User: The target is an Asp23/Gls24 family envelope stress response protein from an Actinomycetes bacterium.

Target sequence: MAIDPDAVVIATLSCPSVAAMASGRRDEVATYLPGRRVPGLRISSQEVEVHVVARWGVFLPAVGPEIQNAVAPLAGDVPVTVFVDDIQAPSEELALPPG

Starting minibinder: GAEVLSASARIEEDPETDRVNVEAVTKYLFDGKPATNVIRLSFPLNNVSVASDDELIVNKEGHIYRITVDPKDNPERPLTIERID

The predicted pose of the binder on its target:
């Protein structure tokens, strides 16, 4: 069963805690498709890596379980590892405490 | 759901890059299978005013944050981030 990278991105970005896909410090994390790349995903037969920027104020240890819940149906039996590589700064008008 | 198996966090200076890194790794069970969440934050040393084994005070994008790691590896909260300015 092939894992659909576009579906994984959609599911990941639908998580309330996620601000954006992250691409690693050197822009090195991506899945390559004909004529384009999908940042923040590294997919193999052994692992799906999902790299994100978390929204300000979320409880960071819970980000992994949230994304796992959204992505696992798309990954079948392949383990999913979630990386939170950055946090988005709060807006000037509203700052929520971090989780 | 998710059941936490272990959690750890550390603050470490990286002299090769002049950065301070915070890493928190949570291993948990998702539907009975092991899974991992890795938090990896990195800050230029020039933005850091305090760095110790369990506390980091850092300027990120014009705001001051305190990052604390729990020395007892608390599985519910291995890492805390608080804006303090």
């Amino acid at each position: 069963m092939a894992i659909d990278p576009d579906a994984v991105v959609i599911a990941t970005l639908s998580c309330p805690s996620v601000a954006a896909m992250a691409s690693g410090r050197r822009d090195e994390v991506a899945t390559y498709l004909p004529g384009r790349r999908v940042p923040g995903l590294r997919i193999s037969s052994q692992e799906v890596e999902v790299h994100v920027v978390a929204r300000w104020g979320v409880f960071l240890p819970a980000v992994g379980p949230e994304i796992q819940n959204a992505v696992a149906p798309l990954a079948g039996d392949v383990p999913v590892t979630v990386f939170v590589d950055d946090i988005q700064a709060p807006s000037e008008e509203l700052a929520l405490p971090p989780g | 759901g998710a059941e936490v198996l272990s959690a750890s966090a550390r603050i470490e200076e990286d002299p090769e890059t002049d950065r301070v890194n915070v890493e928190a790794v949570t291993k948990y069970l998702f539907d009975g299978k092991p899974a991992t969440n890795v938090i990896r934050l990195s800050f230029p040393l020039n933005n850091v005013s305090v760095a110790s084994d369990d506390e980091l005070i850092v300027n990120k994008e014009g705001h001051i944050y305190r990052i604390t790691v729990d020395p007892k590896d608390n599985p519910e909260r291995p890492l805390t981030i608080e804006r303090i300015d």

Reply: All structures and effects discussed here are computed by prediction, and none is experimentally confirmed.

User: The first step is S42E+R77S. Binder S42 grazes target R25, and R77 rests against target F59. What happens?

Reply: Predicted binding is unchanged, so the start remains the parent. E42 forms a salt bridge with R25 and S77 still meets F59, but binder P78 loses target P61. These changes may offset each other.

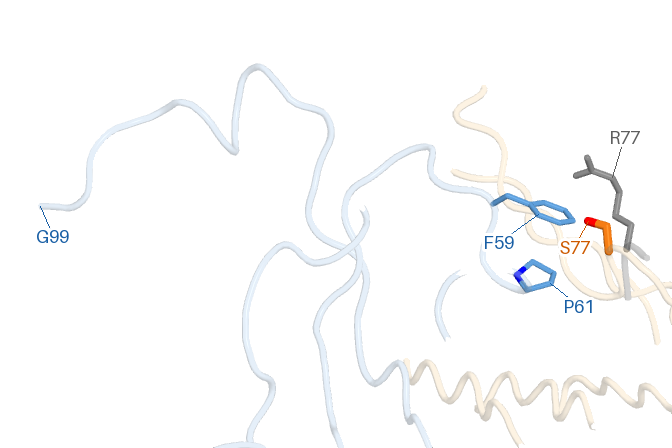
R77S near target F59, P61 and G99, with the old side chain gray, the new one orange and target residues blue. Throughout, dashed lines are the polar contacts of just the one model drawn; the text counts only contacts that most of the models share.

User: What about V38F+P78K? Binder V38 pairs its backbone with target V82 and V84 and touches F83, while P78 meets P61.

Reply: That is a poorer predicted binder. F38 keeps the pairing and adds target T81, but K78 has no stable partner, and salt bridges to target D77 and D85 disappear. Either replacement could be responsible.

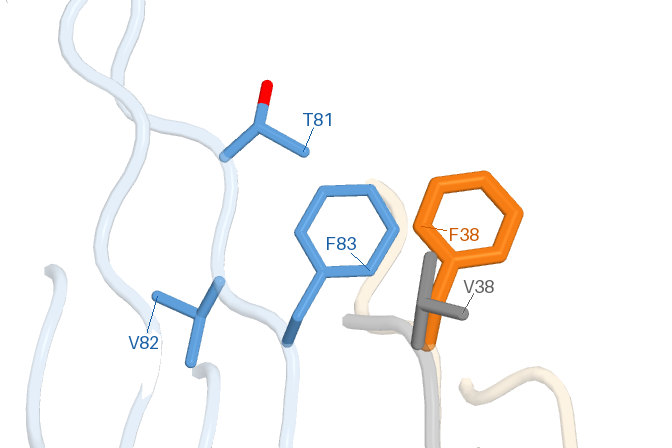
V38F with target T81, V82 and F83.

User: And A2R+L41N, where A2 touches target P65 and L41 lies against target D86?

Reply: The predicted effect is negative. R2 keeps P65, N41 shifts to target I87, and binder I81 loses target W56. A polar side chain may fit position 41 less well than leucine.

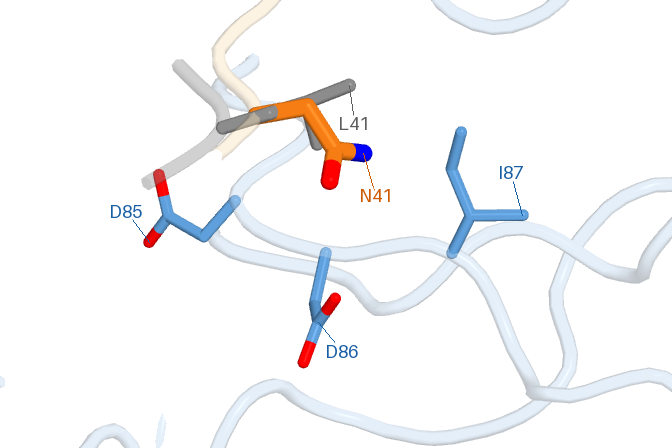
L41N beside target D85, D86 and I87.

User: How does L41A+R77F fare? The original residues contact target D86 and F59, respectively.

Reply: It brings a large predicted loss. F77 retains F59, but A41 makes no lasting contact. Together with the previous step, this suggests leucine's bulk matters, though neither change at 41 comes alone.

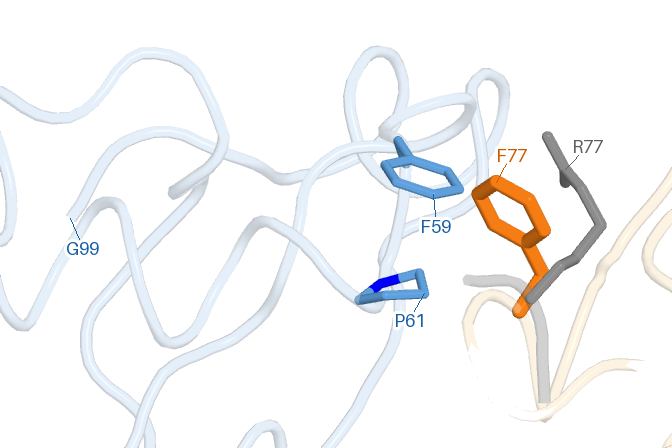
R77F near target F59, P61 and G99.

User: Next is A2L+R83D. A2 sits against target P65, and binder R83 against target W56.

Reply: The prediction stays level, and the parent stands. Both contacts survive, so W56 apparently does not need a positive neighbor at 83.

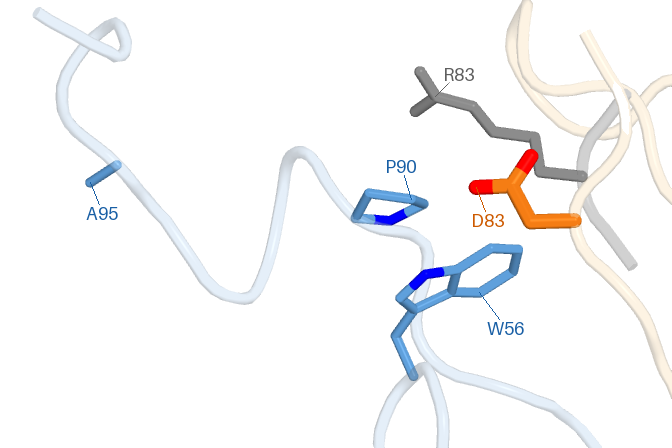
R83D with target W56, P90 and A95.

User: What of R77W+L79W? R77 meets target F59, and binder L79 only brushes target L60.

Reply: The pair is computed to be unfavorable. W77 covers F59 and target P61, and W79 meets L60 and P61, while binder P78 loses P61. The bulky rings may crowd this patch despite their added contacts.

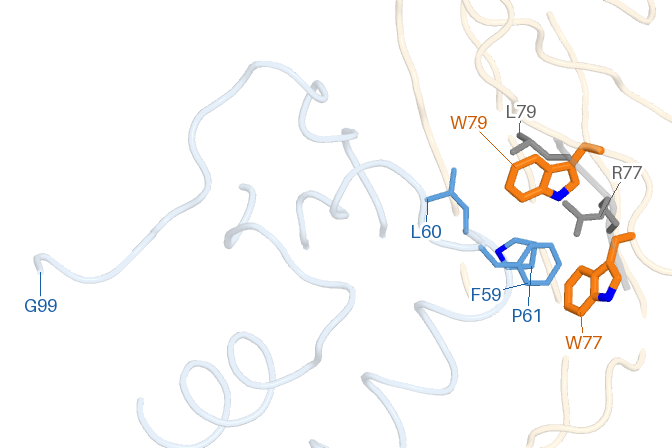
R77W+L79W around target F59, L60, P61 and G99.

User: Now F30T+K60D. Binder F30 lies along target Q68, N69 and A72, while K60 forms a salt bridge with D86 and touches I87.

Reply: This gives a predicted loss. T30 only skims Q68 and N69, and D60 has no steady partner. Putting an acid where lysine paired with D86 is a plausible cause, although the missing ring may contribute.

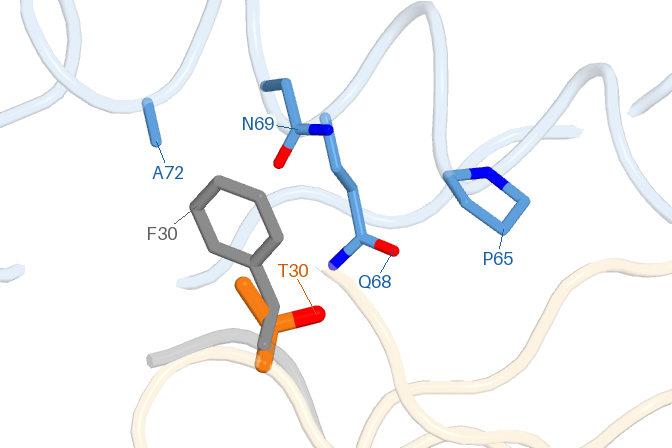
F30T facing target P65, Q68, N69 and A72.

User: And E76A+R83T? Binder E76 grazes target F59, and R83 leans on target W56.

Reply: There is no clear predicted change. A76 still grazes F59 and T83 hardly reaches W56, suggesting that neither original side chain is essential.

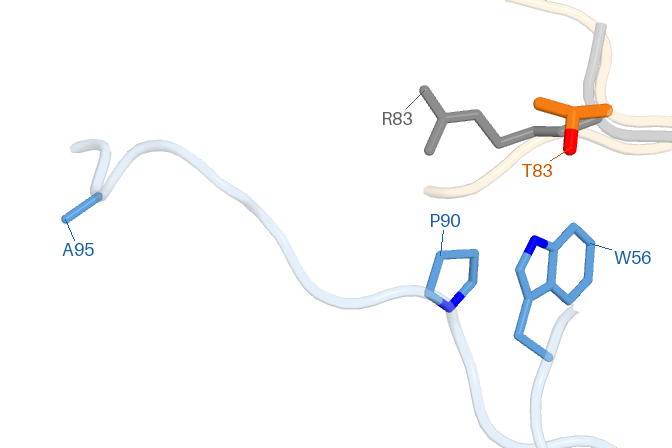
R83T near target W56, P90 and A95.

User: What about T17E+D31R, in binder loops where neither residue has a stable target contact?

Reply: The result is a better predicted binder and becomes the parent. E17 forms salt bridges with target R25 and R26, and R31 hydrogen-bonds to target N69. An acid complements that positive loop, though this step cannot separate the two contributions.

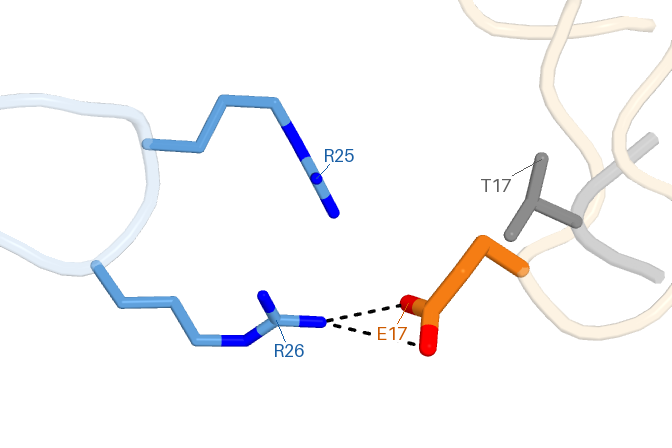
T17E with target R25 and R26.

User: Then comes N37L+A51L. In this parent, N37 touches target G64, and A51 has no regular target partner.

Reply: The predicted effect is positive, and both replacements carry forward into a new parent. L37 fits against target P61, G64 and V82, a nonpolar patch that plausibly suits leucine. L51 makes no steady contact, though an indirect effect is possible.

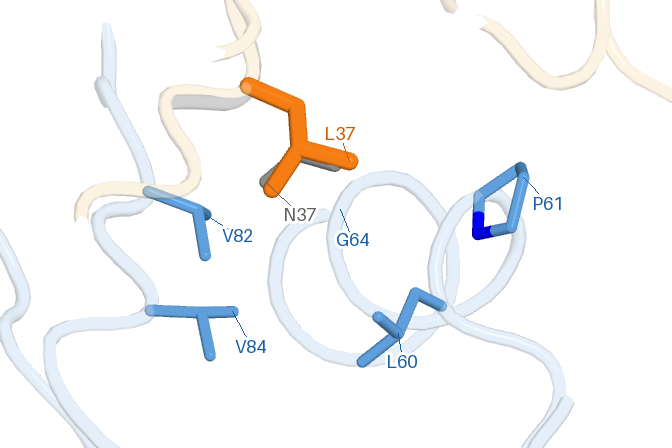
N37L among target L60, P61, G64, V82 and V84.

User: How about F30S+R40K? F30 now meets target Q68 and N69, while R40 touches F83 and pairs its backbone with V84.

Reply: It is computed to be neutral, so the parent stays. S30 hydrogen-bonds to N69 as binder R31 loses that bond, and K40 keeps the backbone pairing but not F83. The ring at 30 seems dispensable here, pointing toward K60D in the earlier loss.

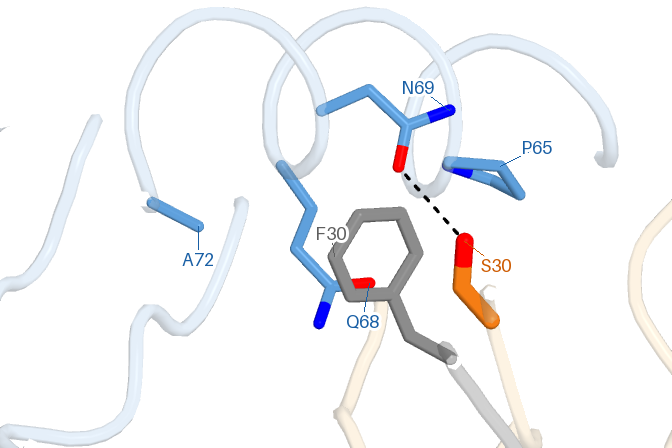
F30S beside target P65, Q68, N69 and A72.

User: And E17D+L37T? E17 pairs with target R26 in this parent, and L37 contacts P61, G64 and V82.

Reply: Predicted binding holds steady, leaving the parent in place. D17 preserves the salt bridge, and T37 keeps G64 and V82. Charge may matter more than length at 17.

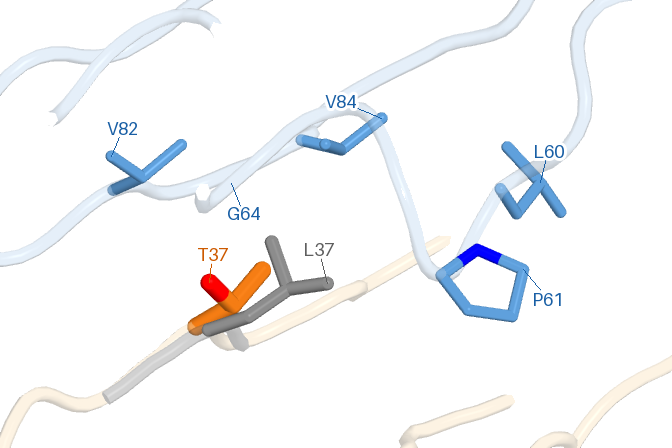
L37T with target L60, P61, G64, V82 and V84.

User: What does L37Q+Y65H do? L37 covers that same patch, and binder Y65 rests on target W56.

Reply: The predicted effect is negligible. Q37 hydrogen-bonds to the backbone of target L60 and G64, perhaps compensating for lost nonpolar contact. H65 keeps a ring against W56.

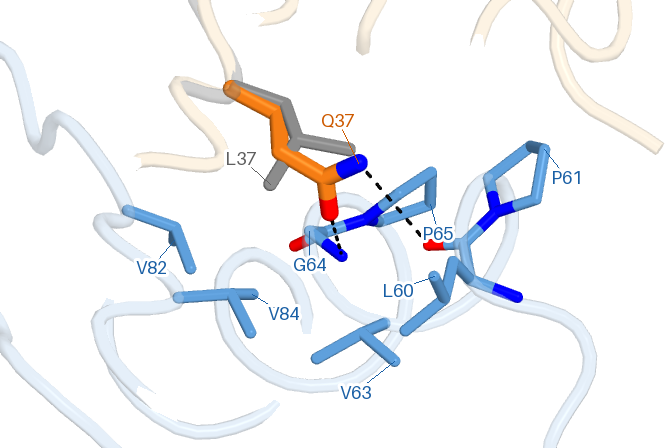
L37Q near target L60, P61, G64 and V82.

User: Next is R31E+E76R. R31 hydrogen-bonds to target N69, and E76 lightly touches target P61.

Reply: Neither a gain nor a loss is predicted. E31 only brushes N69, and R76 stays marginal at P61. The hydrogen bond appears optional, which hints that T17E drove the earlier gain.

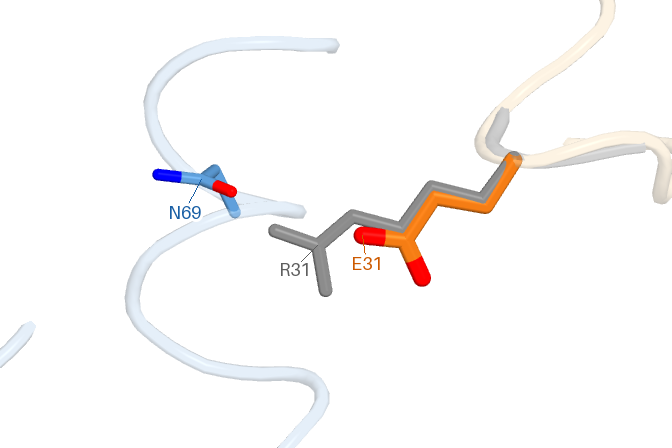
R31E beside target N69.

User: What about Y28L+R83E? Binder Y28 lies over target G64 and P65, and R83 meets W56.

Reply: That is a much poorer predicted binder. L28 keeps P65 but loses G64, while E83 still touches W56. Since aspartate and threonine were tolerated at 83 in the original parent, the likelier cause is losing tyrosine's flat ring against the target helix.

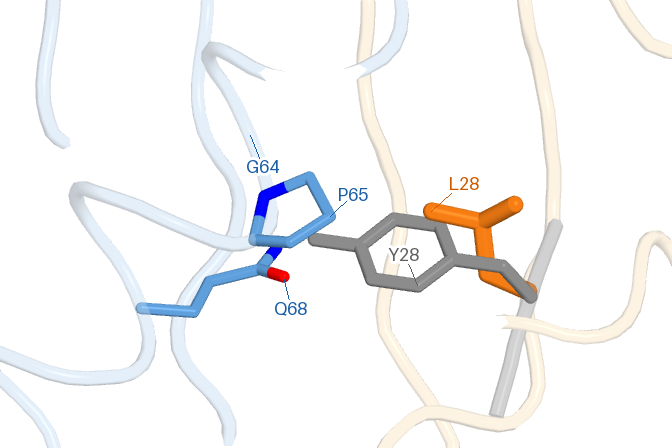
Y28L facing target G64, P65 and Q68.

User: And E61D+E76Q? Binder E61 touches target A89, and E76 grazes target P61.

Reply: The prediction is essentially the same, and the parent is kept. D61 retains A89, while Q76 skims target F59 and P61. Both loop positions seem tolerant.

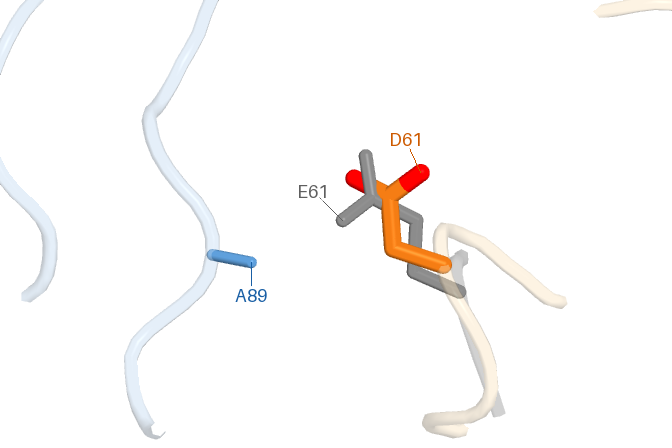
E61D next to target A89.

User: Which design is best overall, and what does this target want?

Reply: The best carries T17E+D31R+N37L+A51L. It is a far better predicted binder than the start, with a confidently modelled interface.

Final sequence: GAEVLSASARIEEDPEEDRVNVEAVTKYLFRGKPATLVIRLSFPLNNVSVLSDDELIVNKEGHIYRITVDPKDNPERPLTIERID

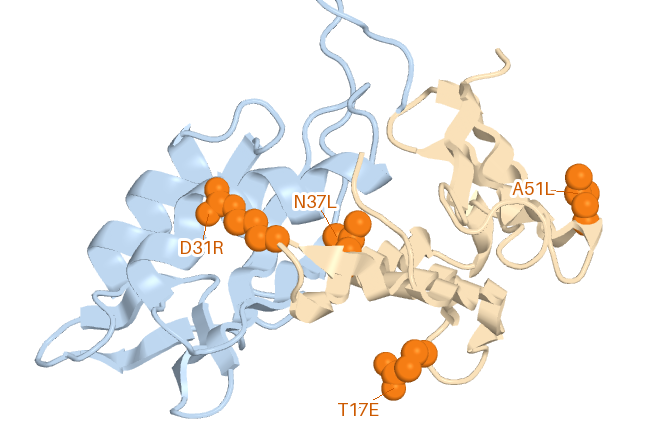
The final complex, with the target pale blue, the binder pale orange and side chains that differ from the start as orange spheres.

The predictions favor a binder strand whose residues 36, 38 and 40 pair backbones with target V82 and V84, with I39 against target L60 and V84. Around it, they favor an aromatic ring at 28 over target G64 and P65, leucine at 41 beside D86 and I87, lysine at 60 opposite D86, and an acid at 17 near R25 and R26. Leucine suits 37, though threonine and glutamine do about as well. Binder Y65 and I81 contact target W56, while positions 31, 76 and 83 appear permissive.

The changes to avoid are small or polar residues at 41, leucine at 28, an acid at 60, bulky aromatics at 77 and 79, and V38F+P78K. Because every replacement comes paired with another, these individual preferences remain inferences.